# Interface edits in a minibinder designed against CheW

Target, the purine-binding chemotaxis protein CheW from Acanthopleuribacteraceae (possibly a single domain of it): MEKQFMTFSIADGIYGINILGIKEINYSSRFTAVPLAADHLVGLLNLRGQIVTILDMSLALGYKTRDIHDETSLLIMKTNMELSHVARKHGIDTHTDQVGFMVDRIGDVISCDESEIESVPAHIDVDVSKYLEGVVKRDDSLVGIINVPELLKYP

Starting design, a 92-residue minibinder: PSKEEQIEKLMEEAKKTKDDKIKRELLEKILNLLDQLAVEEKNPKLREKLQELIDMFDDVVESNDDEFEKKAPKIKYDEVEELLKEVKKANQ

Folding the sequences together gives this model.
């Protein structure tokens, strides 16, 4: 089965999320930064009248906090109710609430066959690897495939 | 080929196909490509129009065989083609 992943960078790493779970990319939107209880929760975005919770993908994966910069991009996720029939057939699962991820830079969409998705190598940091469902090799890079439901669980 | 060109080719095949099972598979492929276009589209008004087409295709593809036979012929392929031209121009 062929899959499509939207790639993005976090620090030195390249990651992907199945594009069928993504609602849209917001390249230059302002969001309301709020001091919240969870460290990786950075603010709220009013997206055409709907409030979207913004999470720092870097912090969620266990990296150090970075300041928001001009190139900061937001990956807005579809809720489970917004998933298309095709997405449900592919077993895509996201979240009941509206959430988005702040990432360092949006990359290209990659296509791969399901057989190209490999187990996470043992030398990958445990703090990161627990949020990956697999890896895909591309050119000189390893793309970590995000397990979105796992990433959105609270400790 | 571009996602727009792939969609156009699939729509031509869908128009010609007499087998509803094959037609449903072609429409599913079109839906997937439209979803990818919508995610990447920077213009909010065009993204909204793409989403409307996605919802329509998803409704048709998700329907049972009896409903599919009624809904599939009502697809307005000309409107899809016009929107794809707008998307292509906006992203030159």

The site on the target combined a largely hydrophobic stretch (I19, L20, I22 and I25), polar and charged neighbours (E24, Y27, R48 and K78), and a helical patch around H85 and V86. The binder's helix 2 lay along the hydrophobic stretch, while its helix 3 reached E24 at one end and H85 at the other. All structures and effects described here came from computation, and none was measured in an experiment.

Each step edited the best design so far, called the working design, and was compared with it.

## Contacts along helices 2 and 3

Step 1 combined D35F, D58L and E62S. Binder D35 had rested on target L20 and formed a salt bridge with K78. D58 had packed against target S84 and H85, with a hydrogen bond to the H85 backbone, and E62 had also leaned on H85. The variant was predicted to bind far worse and was dropped. It could not be placed reliably on the target. Lost polar contacts or the bulk of phenylalanine may have contributed, but no single edit could be blamed.

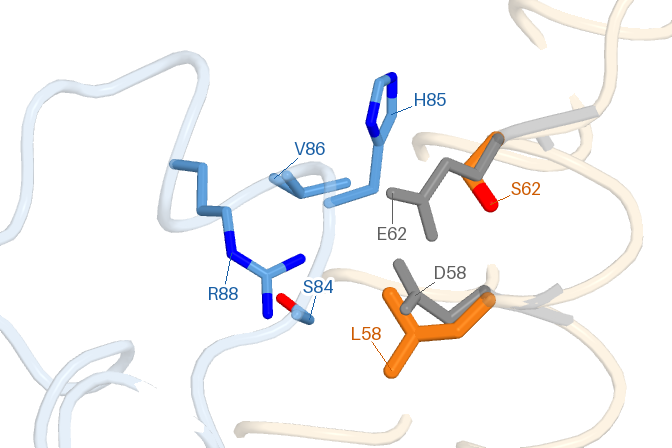
D58L and E62S, overlaid on the earlier pose near target S84, H85, V86 and R88, with old side chains in gray, new ones in orange and target residues in blue. Throughout, dashed lines are the polar contacts of just the one model drawn; the discussion ignores those that don't recur across predictions.

Step 2 made the single edit E62I at the helix 3 position touching target H85. With this swap the design became a stronger binder in the prediction, and it took over as the working design. I62 packed against both H85 and K89. Elsewhere, binder V61 met target V86 and binder V39 met target E24, while binder Q36 stopped packing on target Q4. The branched hydrocarbon probably covered the histidine ring and the lysine's aliphatic stem better than glutamate had.

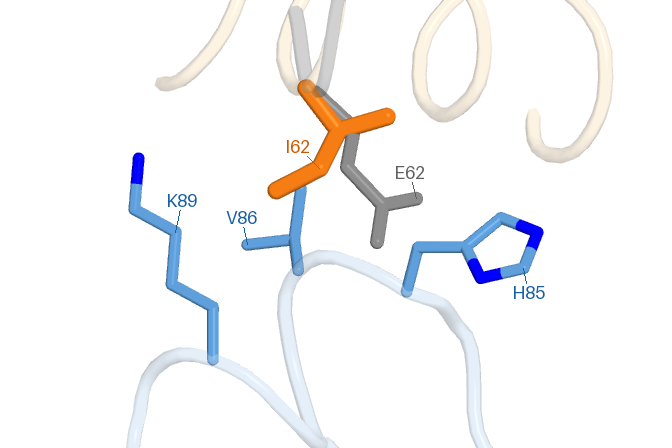
E62I beside target H85, V86 and K89, with the old binder superposed on the new pose.

Step 3 introduced E40D, K42R and R47I. Binder E40 had only grazed target M6, I25 and V109, and the loop residue K42 had lain against target Y27. R47, in helix 3, had formed a salt bridge with target E24, despite sitting near the like-charged R48. The combination was a large predicted loss for binding and was discarded. No dependable pose emerged. Removal of the salt bridge was a plausible cause, although this step did not separate the edits.

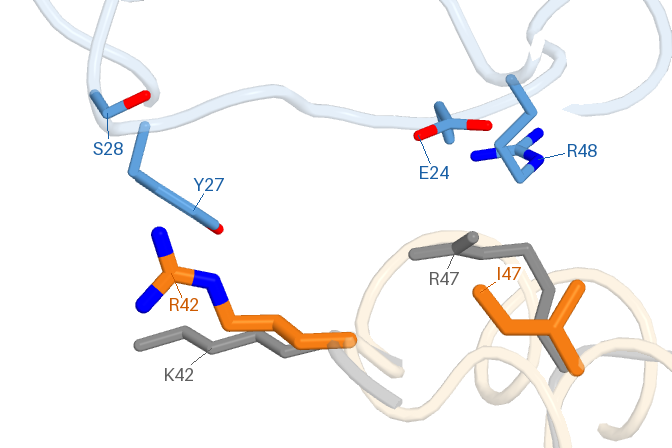
R47I and K42R, overlaid on the earlier pose near target E24, Y27, S28 and R48.

## The hydrophobic stretch and its charged borders

Step 4 tested V39I in helix 2. Binder V39 had sat among target I19, I22, E24 and I25, with a backbone-to-backbone hydrogen bond to I25. For this variant the computed strength of binding grew, and the edit was carried forward. I39 kept the same partners and the hydrogen bond. Its extra carbon probably filled the hydrophobic space more completely while preserving valine's branching next to the backbone.

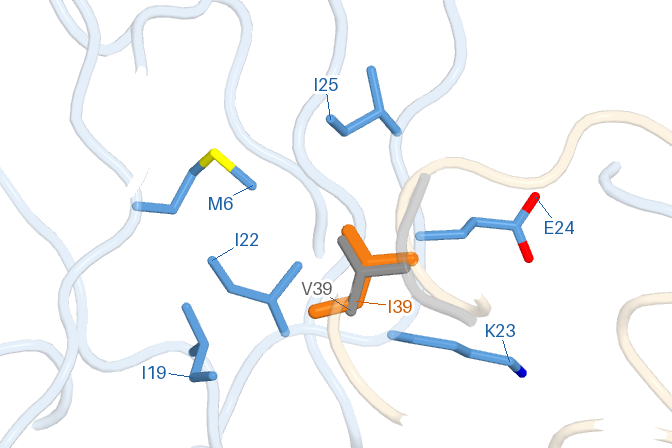
V39I among target M6, I19, I22, K23, E24 and I25.

Step 5 applied K42E, reversing the charge of the binder loop residue that lay on target Y27. The variant was expected to bind about equally well, and the working design stayed unchanged. E42 only brushed the tyrosine, suggesting that neither the positive charge nor the lysine's packing mattered much here.

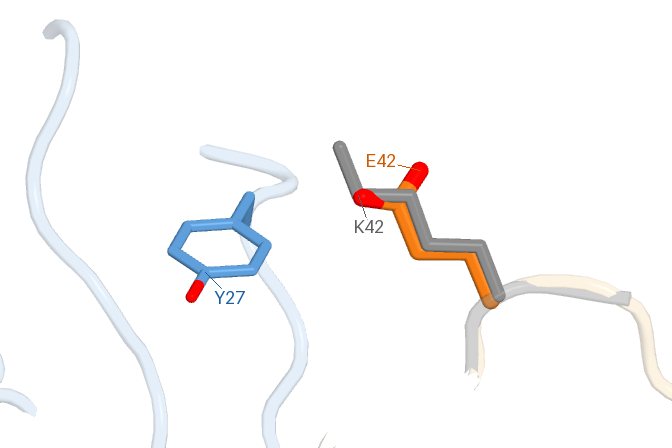
K42E next to target Y27.

Step 6 made R47I alone, replacing the binder arginine paired with target E24. The design ended up a much weaker predicted binder and was set aside. I47 had no lasting contact with the target. A short, uncharged side chain could not replace the salt bridge, and this edit may have been enough to explain step 3.

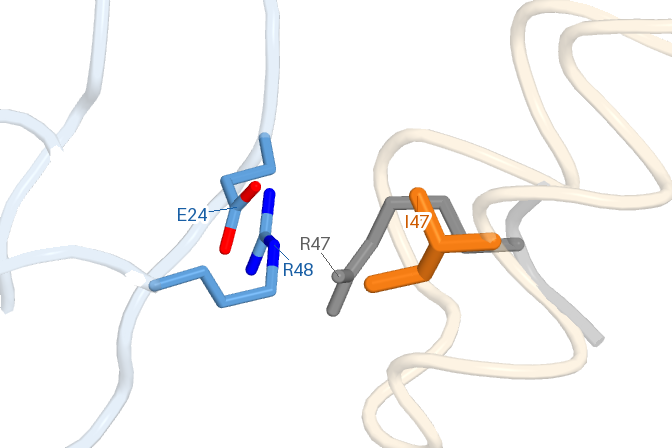
R47I near target E24 and R48.

Step 7 tested D35W in helix 2, where the aspartate's remaining contact was its salt bridge with target K78. D35W was a large loss for modelled binding and was not kept. The variant had no reliable placement. Since the phenylalanine variant in step 1 had fared similarly, a large aromatic ring may not have fitted here. The effect of losing the charge could not be separated from that of added bulk.

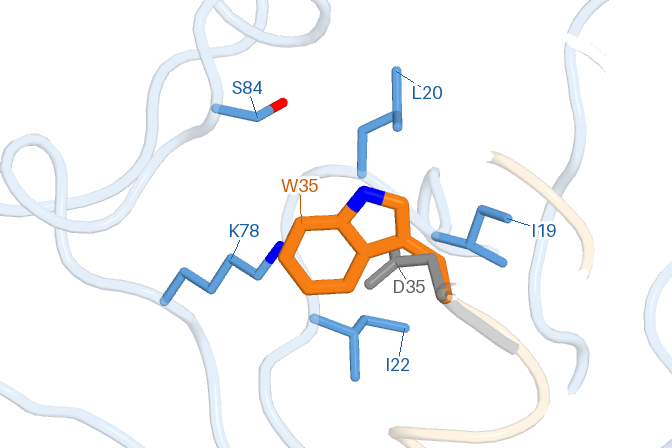
D35W, overlaid on the earlier pose near target I19, L20, I22, K78 and S84.

Step 8 returned to the binder's partner for target E24 with R47P. The predicted strength of binding shrank sharply, and arginine was retained. P47 made no steady contact, and binder P44 also lost its packing against target R48. As with isoleucine, the missing salt bridge was the likely cause, and proline may additionally have disturbed helix 3.

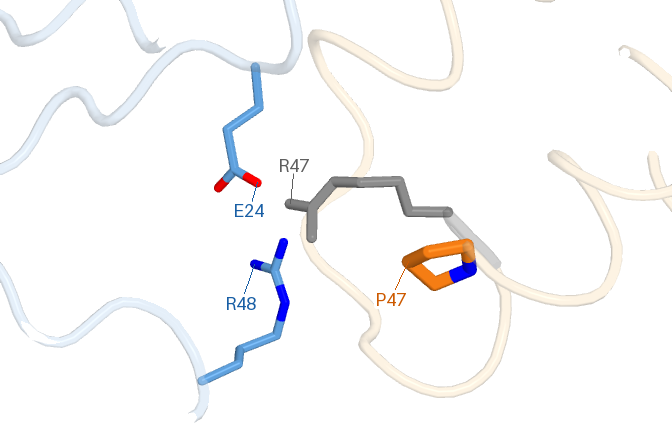
R47P near target E24 and R48.

## Helix 3 and the periphery

Step 9 made I62L, exchanging the binder isoleucine on target H85 and K89 for its isomer. The variant was predicted to bind far worse, so isoleucine stayed. L62 touched the same two residues, and the contacts did not explain the drop. The position may have been sensitive to where the side chain branched.

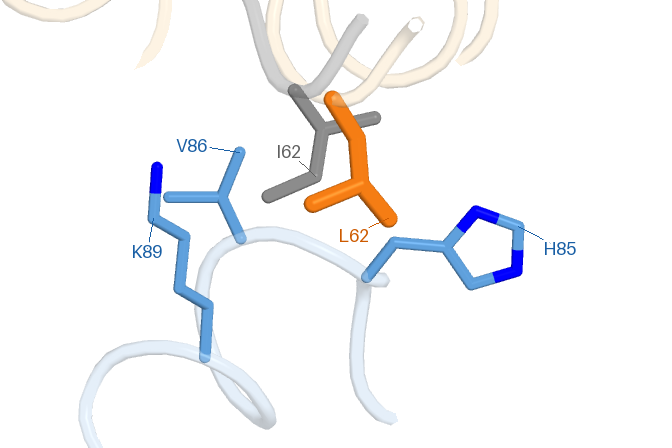
I62L beside target H85, V86 and K89.

Step 10 applied E82K in the binder's helix 5, where the glutamate had no regular contact with the target. After the swap, computed binding was much like that of the working design, which was retained. K82 also stayed clear of the target, presumably too far away for its charge to matter.

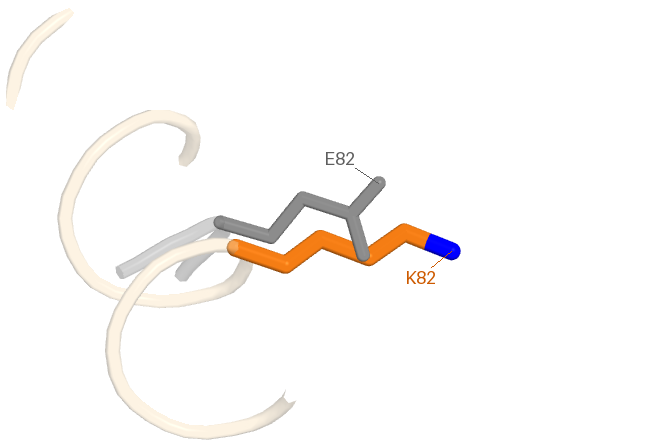
E82K, with no target residue near enough to be drawn.

Step 11 tested P44D near the beginning of helix 3, where the binder's proline had packed against target R48. P44D was a predicted gain for binding and entered the working design. D44 kept that packing and added a salt bridge with R48. The negative charge may also have eased repulsion between target R48 and binder R47.

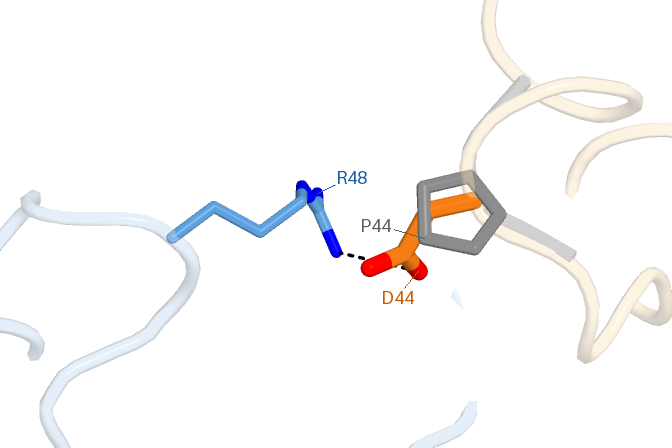
P44D beside target R48.

## Helix 2 and the flanking loops

Step 12 made Q36V. Binder Q36 had been hydrogen bonded to target Q4 and had packed against I19 and V109. The expected strength of binding grew, and the edit was adopted. V36 gave up the hydrogen bond but kept both hydrophobic partners. A compact nonpolar side chain probably suited them better than a flexible amide.

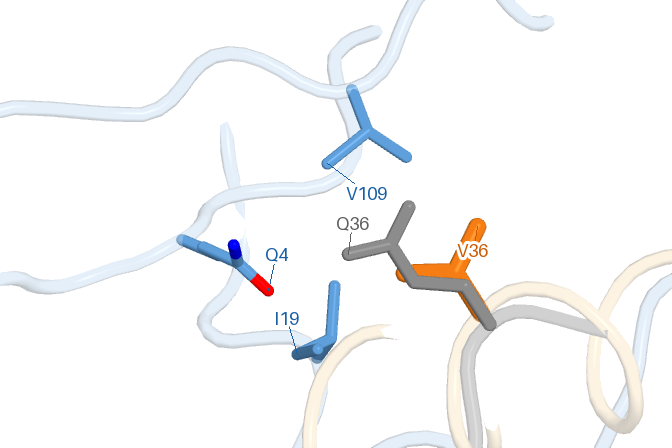
Q36V near target Q4, I19 and V109.

Step 13 tested I39L at the binder position contacting target I19, I22, E24 and I25. The variant bound far worse in the model and was dropped. L39 kept those neighbours and reached M6, but the backbone hydrogen bond to I25 disappeared. Binder E28, D35 and V36 also lost their respective contacts with target H90, K78 and I19. Leucine, which branches farther from the backbone than valine or isoleucine, probably shifted the seating of helix 2.

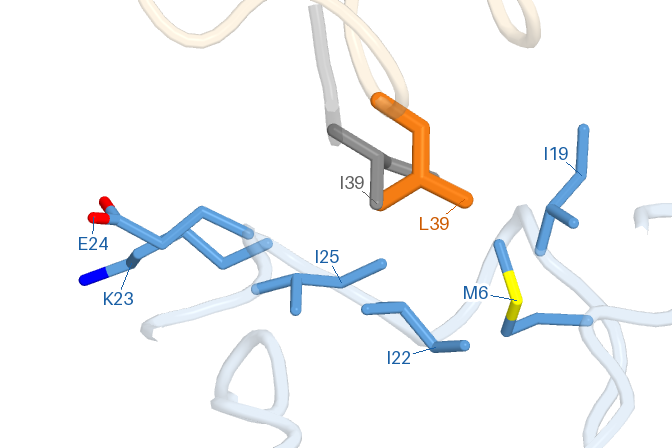
I39L among target M6, I19, I22, K23, E24 and I25.

Step 14 applied S63A to a binder loop residue with no persistent target contact. The swap left predicted binding about the same and was not carried forward. A63 likewise made no steady contact, so the hydroxyl appeared to contribute little.

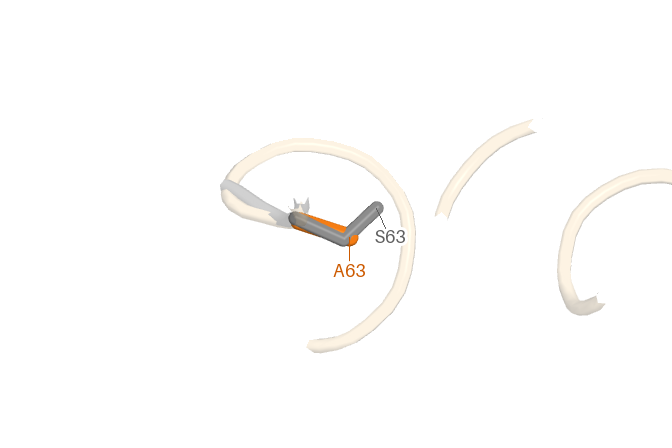
S63A, with no target residue within the view.

Step 15 combined L31F, D35L and K42Q. Binder L31 had packed against target V86, D35 had paired with K78, and K42 had rested on Y27. Together the edits were a gain for predicted binding, and all were kept. F31 spanned target L20 and V86, and L35 traded the salt bridge for packing on I19 and L20. Q42 stayed on Y27 and added a hydrogen bond to the I25 backbone. Wider hydrophobic coverage and the new bond may both have helped, but no edit could be credited individually.

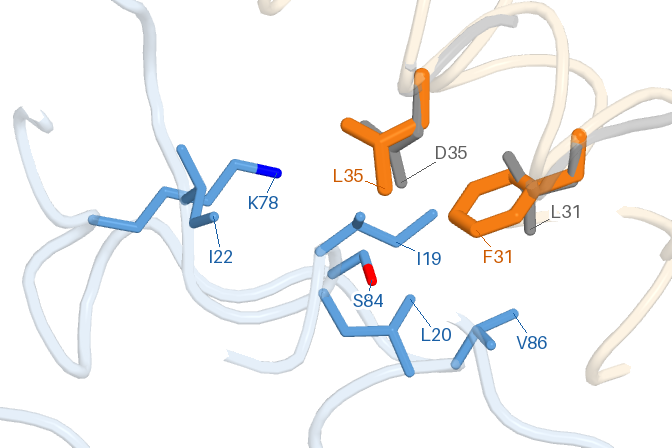
D35L and L31F near target I19, L20, I22, K78, S84 and V86.

## The resulting interface

The best design overall carried L31F, D35L, Q36V, V39I, K42Q, P44D and E62I. It was predicted to bind far better than the starting design, with a confidently modelled interface.

Its sequence was: PSKEEQIEKLMEEAKKTKDDKIKRELLEKIFNLLLVLAIEEQNDKLREKLQELIDMFDDVVISNDDEFEKKAPKIKYDEVEELLKEVKKANQ

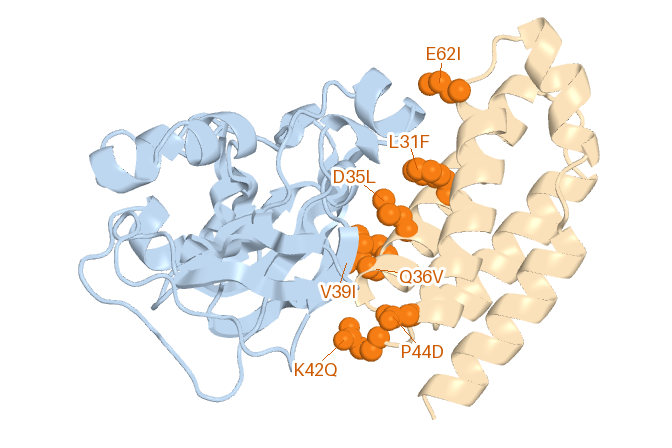
The whole complex, with the target in pale blue, the binder in pale orange and side chains differing from the start as orange spheres.

The predictions favored a nonpolar face on helix 2 over target I19, L20, I22 and I25. This meant isoleucine at binder position 39, with its backbone bond to I25 intact, and valine at 36. F31, L35 and Q42 were supported only as a set, but showed that the K78 salt bridge could be given up.

On helix 3, they favored complementary charges, with R47 facing target E24 and D44 facing target R48, and isoleucine at 62 against target H85 and K89. Binder D58 hydrogen bonded to the backbone of target H85 and V86, although it was never edited alone.

The computed results argued against replacing R47 with a nonpolar residue, placing tryptophan (and possibly phenylalanine) at 35, or treating leucine as equivalent to isoleucine at 39 or 62. Edits at 63 and 82, which lacked steady target contacts, made little predicted difference.